How does a binder grip a surface crowded with arginines and glutamines? These long, flexible side chains are comfortable in water, and covering them means paying for the water they lose. That is the problem posed by this site on an HTH marR-type domain-containing protein from Micrococcales, which spans helices, strands and loops.

Target sequence: MRLLDALVAASDALSVSEIAEAVGVDQPRASRLVQQSTQMGLVAREPDPDDARRTRVRLTPEGEKLISSFRGRRRDAVRSALESFTEAERADLARLLAKFAEAWPRD

Starting binder, an antibody Fv: VH: QVQLQESGPGLVKPSQTLSLTCSFSGFSSSTSYDVFGWIRQPSGKGLEWLAHIYSDDDTDYNPSLKSRLTISKDTSKNQVSLKITSVTAADTAVYFCARADEDTNFYFSWGQGTLVTVSS VL: DIQMTQSTSSLSASVGDRVTITCRASQSINNQLNWYQQKPGKAVKLLIYWASYLESGVPSRFSGSGSGTDYTLTISSLQQEDFATYFCQQTFSNSYTFGQGTKLEIK

Predicted starting complex, target first:
Amino acid sequence: MRLLDALVAASDALSVSEIAEAVGVDQPRASRLVQQSTQMGLVAREPDPDDARRTRVRLTPEGEKLISSFRGRRRDAVRSALESFTEAERADLARLLAKFAEAWPRD
Amino acid sequence: QVQLQESGPGLVKPSQTLSLTCSFSGFSSSTSYDVFGWIRQPSGKGLEWLAHIYSDDDTDYNPSLKSRLTISKDTSKNQVSLKITSVTAADTAVYFCARADEDTNFYFSWGQGTLVTVSS
Amino acid sequence: DIQMTQSTSSLSASVGDRVTITCRASQSINNQLNWYQQKPGKAVKLLIYWASYLESGVPSRFSGSGSGTDYTLTISSLQQEDFATYFCQQTFSNSYTFGQGTKLEIK
């Protein structure tokens, strides 16, 4: 899913090194994620226009459908969970989550 | 330039383990991630992919042969090795090692091959 | 797995001829198709990658074309050193399947 999210955010094809950076893995692992996702029909490889010995990667129509479905279900689940919260409680939750995220240890 | 050279036993008896070694020279830069692979060719037949070993030592195997194959790499000796257990006459072939970039898996460099015959 | 079929196993031609070798995949492989040249006792050579890109140092008389399931290797003016066996290979799936080969012989 992080690979598909990165491709959606870019709105265009990414190189393997750009995917590695966006997903937070080294390039060998990004290459294998791309191969796995290609096997599943979710992404497609194409030659890099600057160097055909390199690969750029884009979502397939199936990959676009899959990521849209997951994002929609995640959004609906969050909306459903928040239905019992007042507007004041939602504001408090946002503030507390921001505080928690700011305090979270980073690598 | 990368050079690859296979080394093998020549003759192996059925049921034994076949061990192959590929010596390589010339390293890619830190921005290039090498894949080493083994490919075989039975006499008068096509090429069959056997295994890959990646720069981080992860491995990938031909599913039809996976239970009998082990690929390994020793960077201190500049060697990649392949073992095939429980060999039969069907394993008689020329065995090639090859090098690819991890991004594409195109085999841009091959060794000359080594013949292995499985015979009683 | 994806089967790669080279329908012609042997082909006779003369120096100077235009030669076409075909390769068919059992499913679409999105141009992830390579061509290799094999001569007895010599290292196999990569000729073409991404169906149509020429490897460095390969003579310009070699070209590749095709898409989907059907691919061709063309030698525009055959030279003495071109008599060899030619293999296609798909890298779309993790089986990395090769064609059976087409042996190009002198007429």

All structures and binding effects described here come from computational prediction, and none from a laboratory measurement. Residues are numbered sequentially along each chain, not by an antibody scheme. Binder residues are marked heavy or light, and unmarked residues belong to the target. Each step mutates the current lead, initially the starting binder, and is compared with it.

## Step 1: light T91S

Light Thr91, in CDR-L3, only grazes target Gln35 and Arg45. Is T91S predicted to enhance binding?

Result: No, predicted binding is about the same, and the mutation is set aside. Serine grazes the same pair, suggesting that threonine's methyl group adds little here.

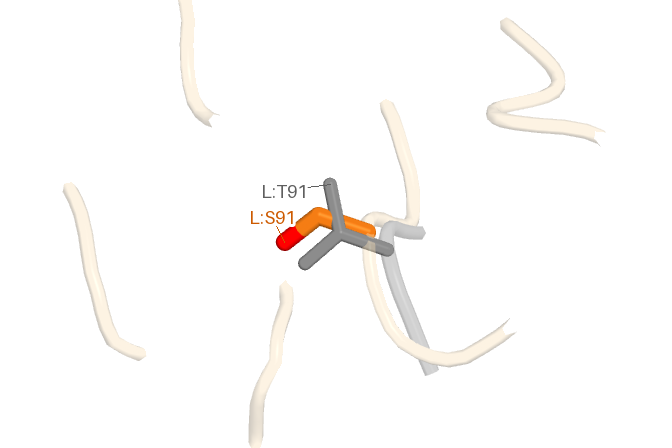
Light T91S, with no target residue near enough to draw; close-ups show old side chains in gray, new ones in orange and target residues in blue. Throughout, dashed lines are the polar contacts of just the one model drawn; the description keeps to bonds found in a majority of the models.

## Step 2: light W50N

Light Trp50, in CDR-L2, lies against target Arg45, Glu46 and Pro47 and hydrogen-bonds to the Ala52 backbone. What is the verdict on W50N: tighter, looser or the same?

Result: Far looser, by prediction, so tryptophan stays. The variant cannot be placed reliably on the target, leaving its contacts unknown. A small amide probably cannot replace the broad indole surface.

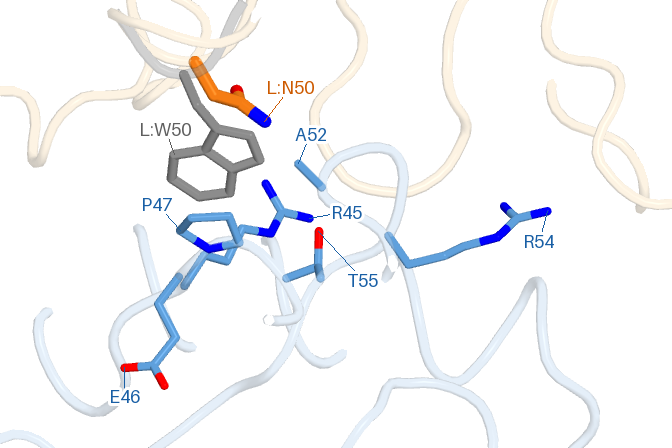
Light W50N laid onto the earlier design's pose, with target Arg45, Glu46, Pro47 and Ala52.

## Step 3: light Q32E

Light Gln32, in CDR-L1, rests against target Arg45. Is Q32E expected to keep, gain or lose binding?

Result: It is expected to gain binding and becomes the current lead. Glutamate keeps the packing and adds a salt bridge to Arg45, so the likely benefit is a complementary charge in nearly the same shape. The light Phe92 backbone also gains a hydrogen bond to Arg45, while light Asn94 loses one to Gln35.

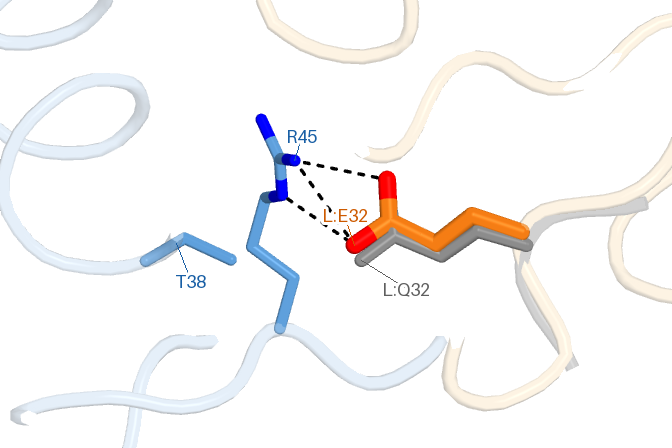
Light Q32E with target Thr38 and Arg45.

## Step 4: heavy E102T

Heavy Glu102, in CDR-H3, contacts target Pro28 and forms a salt bridge with Arg32. Does E102T make the binder less effective?

Result: No, it is predicted to bind more effectively, and the mutation joins the current lead. Threonine gives up the bridge and only brushes Gln27, Pro28 and Ser31. Meanwhile heavy Tyr33 trades Pro28 for Arg54, heavy Asp56 meets Asp26, and the light Ser93 backbone bonds to Gln35. The shorter side chain may let the surrounding loops settle better.

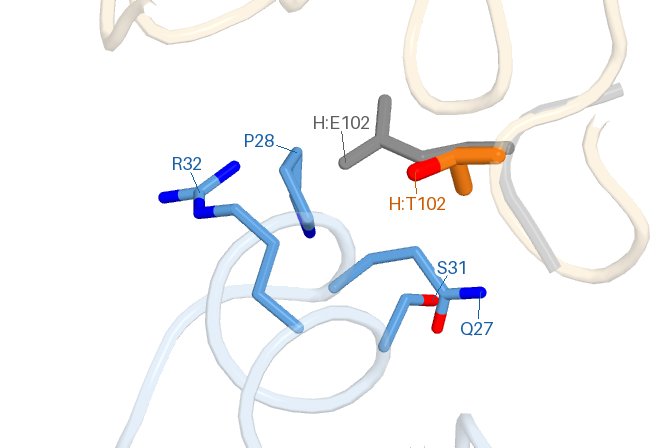
Heavy E102T with target Gln27, Pro28, Ser31 and Arg32.

## Step 5: heavy D103I

Heavy Asp103, in CDR-H3, sits against target Val16 and Thr55, hydrogen-bonds to Gln27 and Ser31, and forms a salt bridge with Arg54. Does D103I enhance binding?

Result: No, it greatly reduces predicted binding and is discarded. Isoleucine touches only Arg54, and heavy Asp101 loses its own bridge to that arginine. A hydrocarbon side chain presumably leaves this cluster of polar groups without a partner.

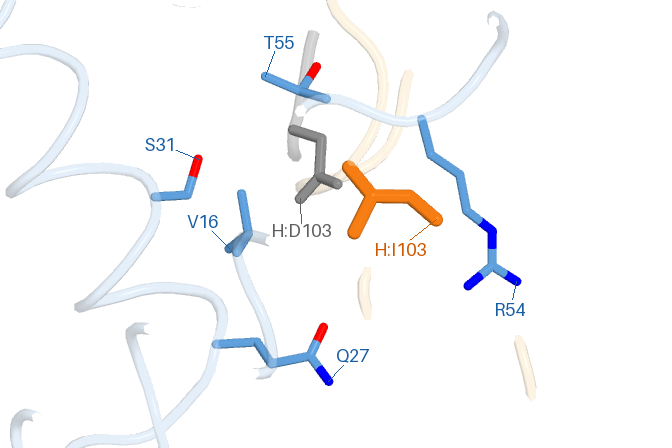
Heavy D103I with target Val16, Gln27, Ser31, Arg54 and Thr55.

## Step 6: heavy D101N

Heavy Asp101, also in CDR-H3, forms a salt bridge with target Arg54. Is binding with D101N tighter, looser or the same?

Result: About the same, as modelled, and the current lead stands. Asparagine makes only glancing contact with Arg53 and Arg54. The bridge seems dispensable, perhaps because heavy Asp103 already offers Arg54 a negative charge.

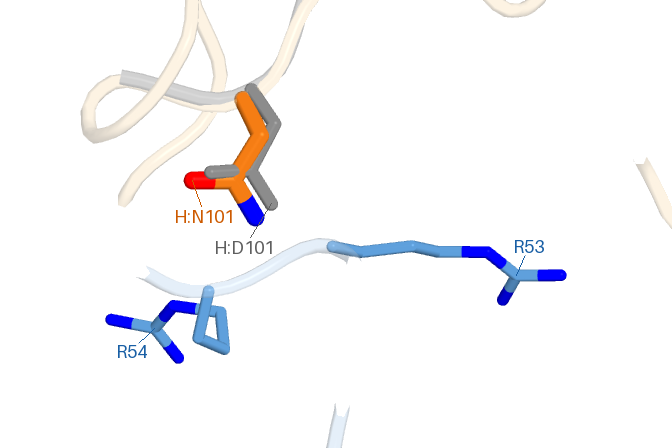
Heavy D101N with target Arg53 and Arg54.

## Step 7: heavy D103N + light W50F

Heavy Asp103 links target Gln27, Ser31 and Arg54, while light Trp50 covers Arg45 through Pro47 and bonds to the Ala52 backbone. Should we expect D103N + W50F to keep, gain or lose binding?

Result: The pair is expected to lose binding, and neither mutation is kept. Asparagine bonds to Ser17 and, backbone to backbone, to Thr55, but touches Arg54 without a salt bridge. Phenylalanine preserves the packing but lacks the indole NH and loses the Ala52 bond. Either loss could matter, and this step cannot separate them.

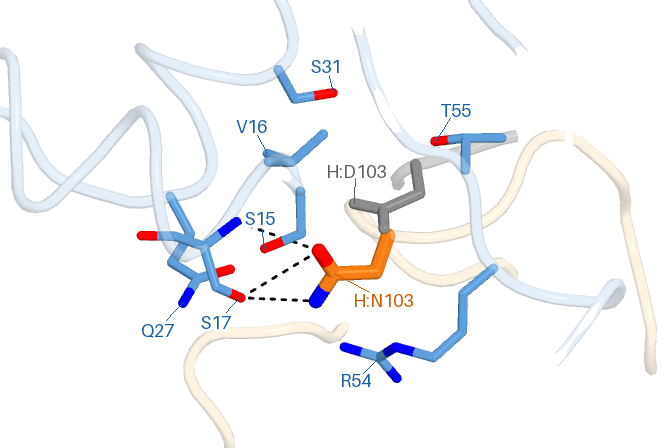
Heavy D103N with target Ser17, Gln27, Ser31, Arg54 and Thr55.

## Step 8: heavy D58W

Heavy Asp58, in CDR-H2, lies along target Arg32 and pairs with its charge. Does D58W render the binder less effective?

Result: No, it is predicted to be about equally effective, and aspartate stays. Tryptophan still lies against Arg32, and heavy Thr104 gains contact with Arg54. Aromatic rings often pack well with arginine, which may offset the missing salt bridge.

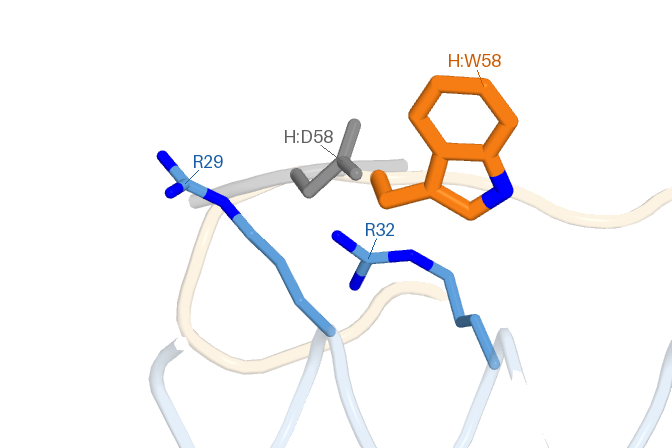
Heavy D58W with target Arg29 and Arg32.

## Step 9: heavy F106E

Heavy Phe106, in CDR-H3, leans on target Arg53. Does F106E enhance binding?

Result: No, it reduces computed binding and is dropped. Glutamate scarcely reaches Arg53 and forms no salt bridge. Light Tyr96 gains a hydrogen bond to Gln35 as light Phe92 loses one. The mutation apparently sacrifices packing without earning a charge pair in return.

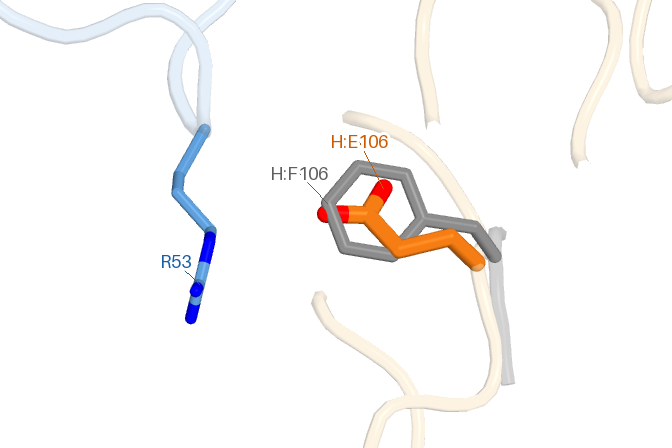
Heavy F106E with target Arg53.

## Step 10: light E32Y

Light Glu32 holds target Arg45 through packing and a salt bridge. What is the verdict on E32Y: tighter, looser or the same?

Result: Much looser in the prediction, so glutamate remains. Tyrosine touches Thr38 and Arg45 and hydrogen-bonds to the latter, but the bridge disappears, as do the bonds from light Asn30 and light Phe92 to Arg45. Lost charge and added bulk probably both disturb this network.

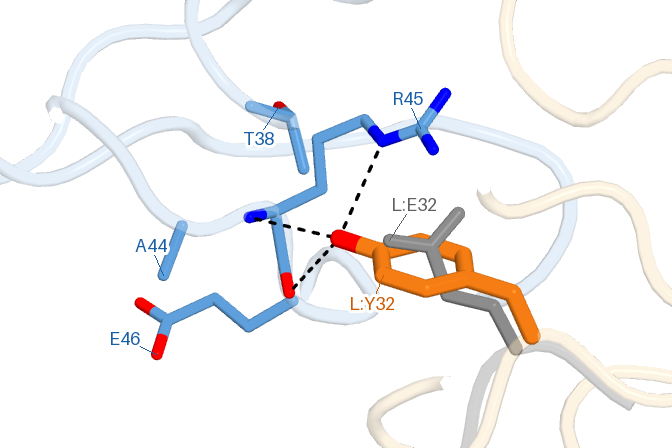
Light E32Y with target Thr38, Ala44, Arg45 and Glu46.

## Step 11: light F92N

Light Phe92, in CDR-L3, rests on target Thr38, and its backbone hydrogen-bonds to Gln35 and Arg45. Is F92N likely to keep, gain or lose binding?

Result: It is predicted to keep it, leaving the current lead unchanged. Asparagine retains only the backbone bond to Arg45, so the ring's contact with Thr38 appears to contribute little.

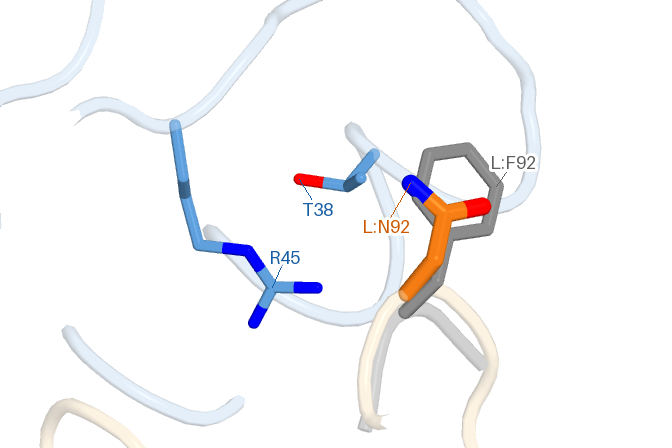
Light F92N with target Thr38 and Arg45.

## Step 12: light F92Y

F92Y adds a hydroxyl to light Phe92, the residue that contacts target Gln35, Thr38 and Arg45. Does it make the binder less effective?

Result: No, modelled binding is about equal, and the mutation is not adopted. Tyrosine reproduces the packing and both backbone bonds, and its hydroxyl seems to find no partner.

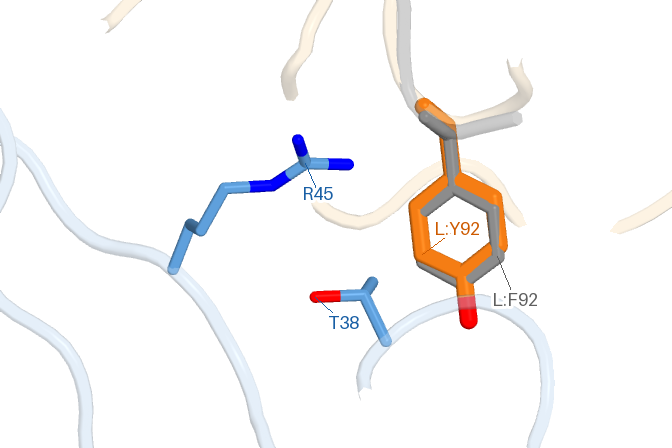
Light F92Y with target Thr38 and Arg45.

## Step 13: heavy D103Y

Heavy Asp103 sits by target Val16 and Thr55, making polar links to Gln27, Ser31 and Arg54. Does D103Y enhance binding?

Result: No, predicted binding falls sharply, and aspartate is retained. Tyrosine bonds to Gln27 and, through its backbone, to Thr55, but meets Arg54 with no salt bridge. Like isoleucine and asparagine, it is uncharged, which suggests that this spot favors a compact acid.

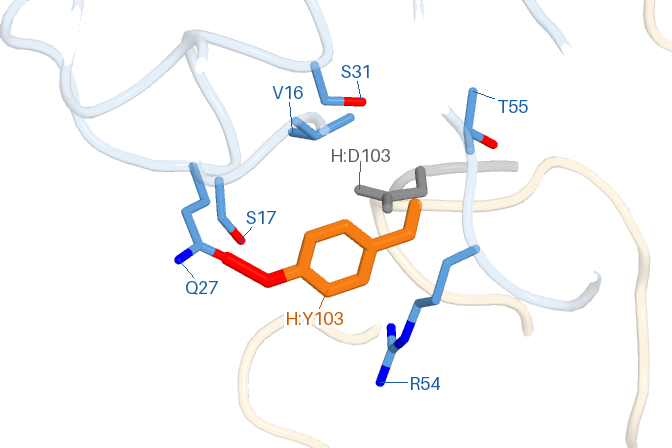
Heavy D103Y with target Val16, Gln27, Ser31, Arg54 and Thr55.

## Step 14: light T91D

In the current lead, the light Thr91 backbone hydrogen-bonds to target Gln35 and Arg45. Does T91D give tighter, looser or the same binding?

Result: Looser, as computed, so threonine stays. Aspartate loses both bonds and hardly contacts Arg45. Since serine is tolerated in step 1, the trouble may be an unpaired charge that unsettles the loop.

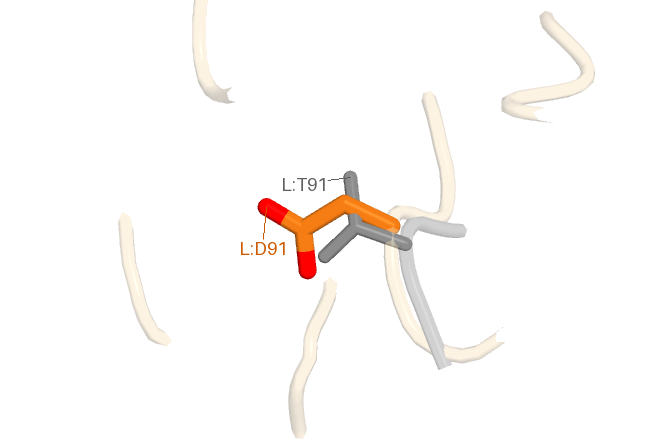
Light T91D, with no target residue near enough to draw.

## Step 15: heavy D56N

Heavy Asp56, in CDR-H2, forms a salt bridge with target Arg32 and touches Pro28 and the similarly charged Asp26. Would you expect D56N to keep, gain or lose binding?

Result: A large loss is predicted, and the mutation is rejected. Asparagine instead touches Ala52 and bonds to its backbone, while light Glu55 loses its bridge to Arg53, pointing to a shifted pose. The acid may help orient the binder despite the repulsion from Asp26.

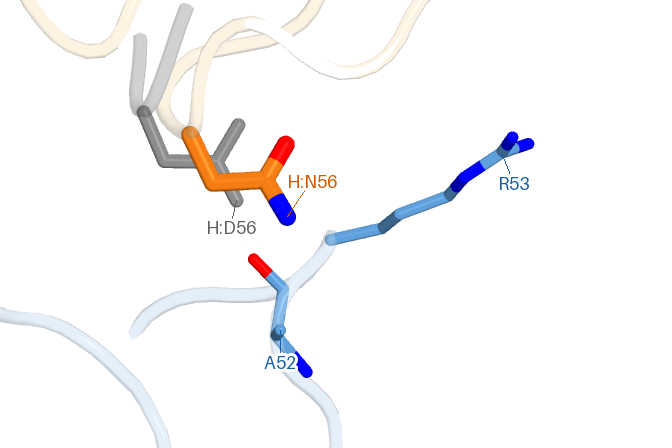
Heavy D56N, with the old binder laid onto the new pose, beside target Ala52 and Arg53.

## Step 16: light F92H + N94L

In CDR-L3, light Phe92 contacts target Gln35, Thr38 and Arg45, while light Asn94 lies against Gln39 and bonds to it through both side chain and backbone. Does F92H + N94L render the binder less effective?

Result: No, it is predicted to be more effective and becomes the current lead. Histidine keeps phenylalanine's contacts, and leucine keeps only the backbone bond, so local contacts do not explain the gain. Farther away, Arg32 exchanges its bridge to heavy Asp56 for one to heavy Asp60 and bonds to the heavy Thr59 backbone. That rearrangement may help, but neither mutation can be credited alone.

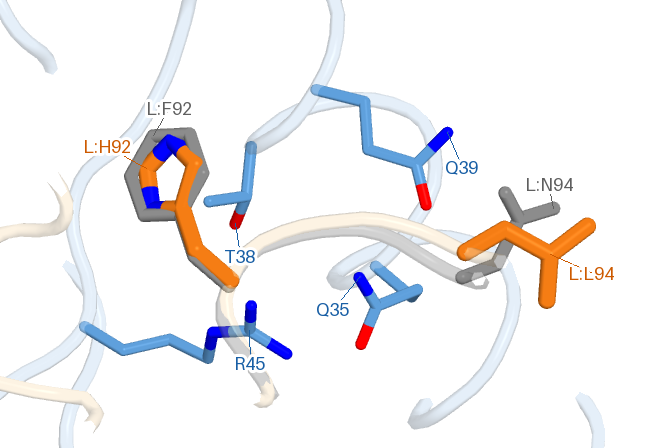
Light F92H + N94L with target Gln35, Thr38, Gln39 and Arg45.

## Step 17: light S95P

Light Ser95, in CDR-L3, has no lasting contact with the target. Does S95P enhance binding?

Result: No, predicted binding is essentially unaltered, and serine stays. Proline makes no lasting contact either. It can stiffen a loop, but here some heavy-chain contacts shift with no apparent net benefit.

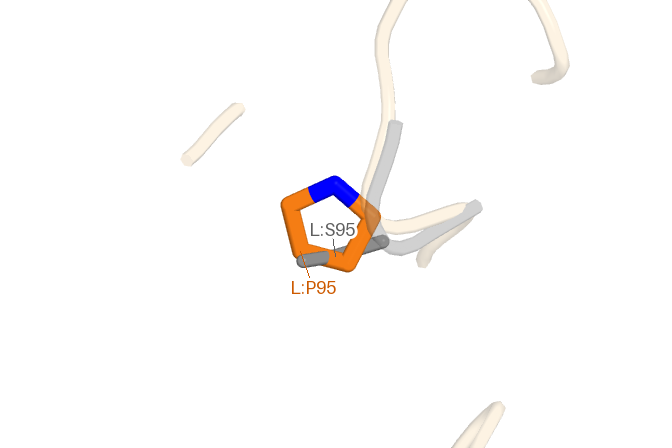
Light S95P, with no target residue near enough to draw.

## Step 18: heavy Y54F + light H92F

Heavy Tyr54, in CDR-H2, lies against target Pro28 and Arg32. Light His92 touches Thr38 and bonds through its backbone to Gln35 and Arg45. What is the verdict on Y54F + H92F: tighter, looser or the same?

Result: Looser, by prediction, and the current lead stands. Both phenylalanines preserve those contacts, so the cause is unclear. Elsewhere, heavy Tyr33 loses its hold on Ser17 and Arg54, while heavy Asp56 regains its bridge to Arg32. The effect may be indirect and could come from either mutation.

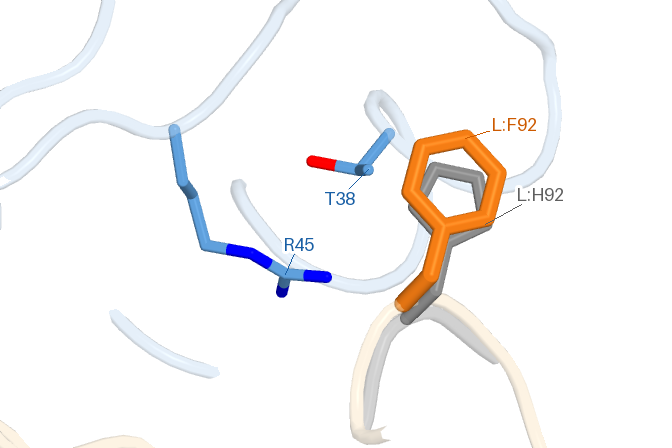
Light H92F with target Thr38 and Arg45.

## What this target wants

The best design comes from step 16 and carries heavy E102T with light Q32E + F92H + N94L. Its predicted binding is far better than the starting binder's, and its interface is modelled with confidence.

Final sequence: VH: QVQLQESGPGLVKPSQTLSLTCSFSGFSSSTSYDVFGWIRQPSGKGLEWLAHIYSDDDTDYNPSLKSRLTISKDTSKNQVSLKITSVTAADTAVYFCARADTDTNFYFSWGQGTLVTVSS VL: DIQMTQSTSSLSASVGDRVTITCRASQSINNELNWYQQKPGKAVKLLIYWASYLESGVPSRFSGSGSGTDYTLTISSLQQEDFATYFCQQTHSLSYTFGQGTKLEIK

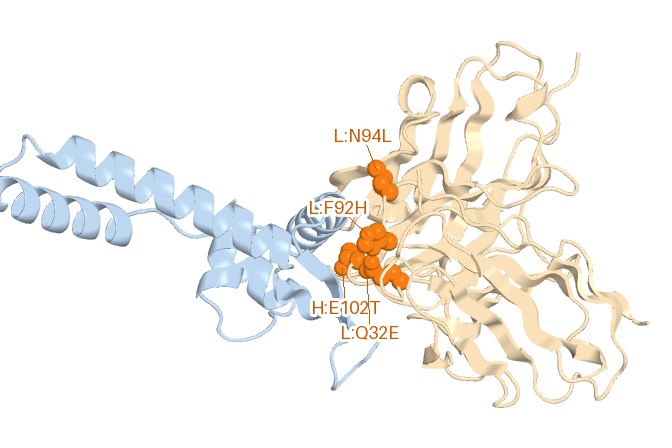
The whole final complex, with the target pale blue, the binder pale orange and side chains that differ from the start as orange spheres.

The predictions favor acids in particular places: glutamate at light 32 for target Arg45, aspartate at heavy 103 for Arg54 and its polar neighbors, and aspartate at heavy 56, although that one is tested only while it still bridges to Arg32. They also favor aromatic surfaces, above all light Trp50 across Arg45 through Pro47, and prefer phenylalanine to glutamate at heavy 106.

At heavy 102, the smaller, neutral threonine does better than glutamate. CDR-L3 meets Gln35, Gln39 and Arg45 largely through its backbone, which may explain why light 92 accepts several side chains; light His92 with light Leu94 is the favored combination. Heavy 58, heavy 101 and light 95 each tolerate the one replacement tried.

The predictions argue against neutralizing the key acids, replacing light Trp50 with a small polar residue, or adding an acid merely because an arginine is near, as at heavy 106 and light 91. On this surface, a new charge appears to help only when it is placed to reach its partner.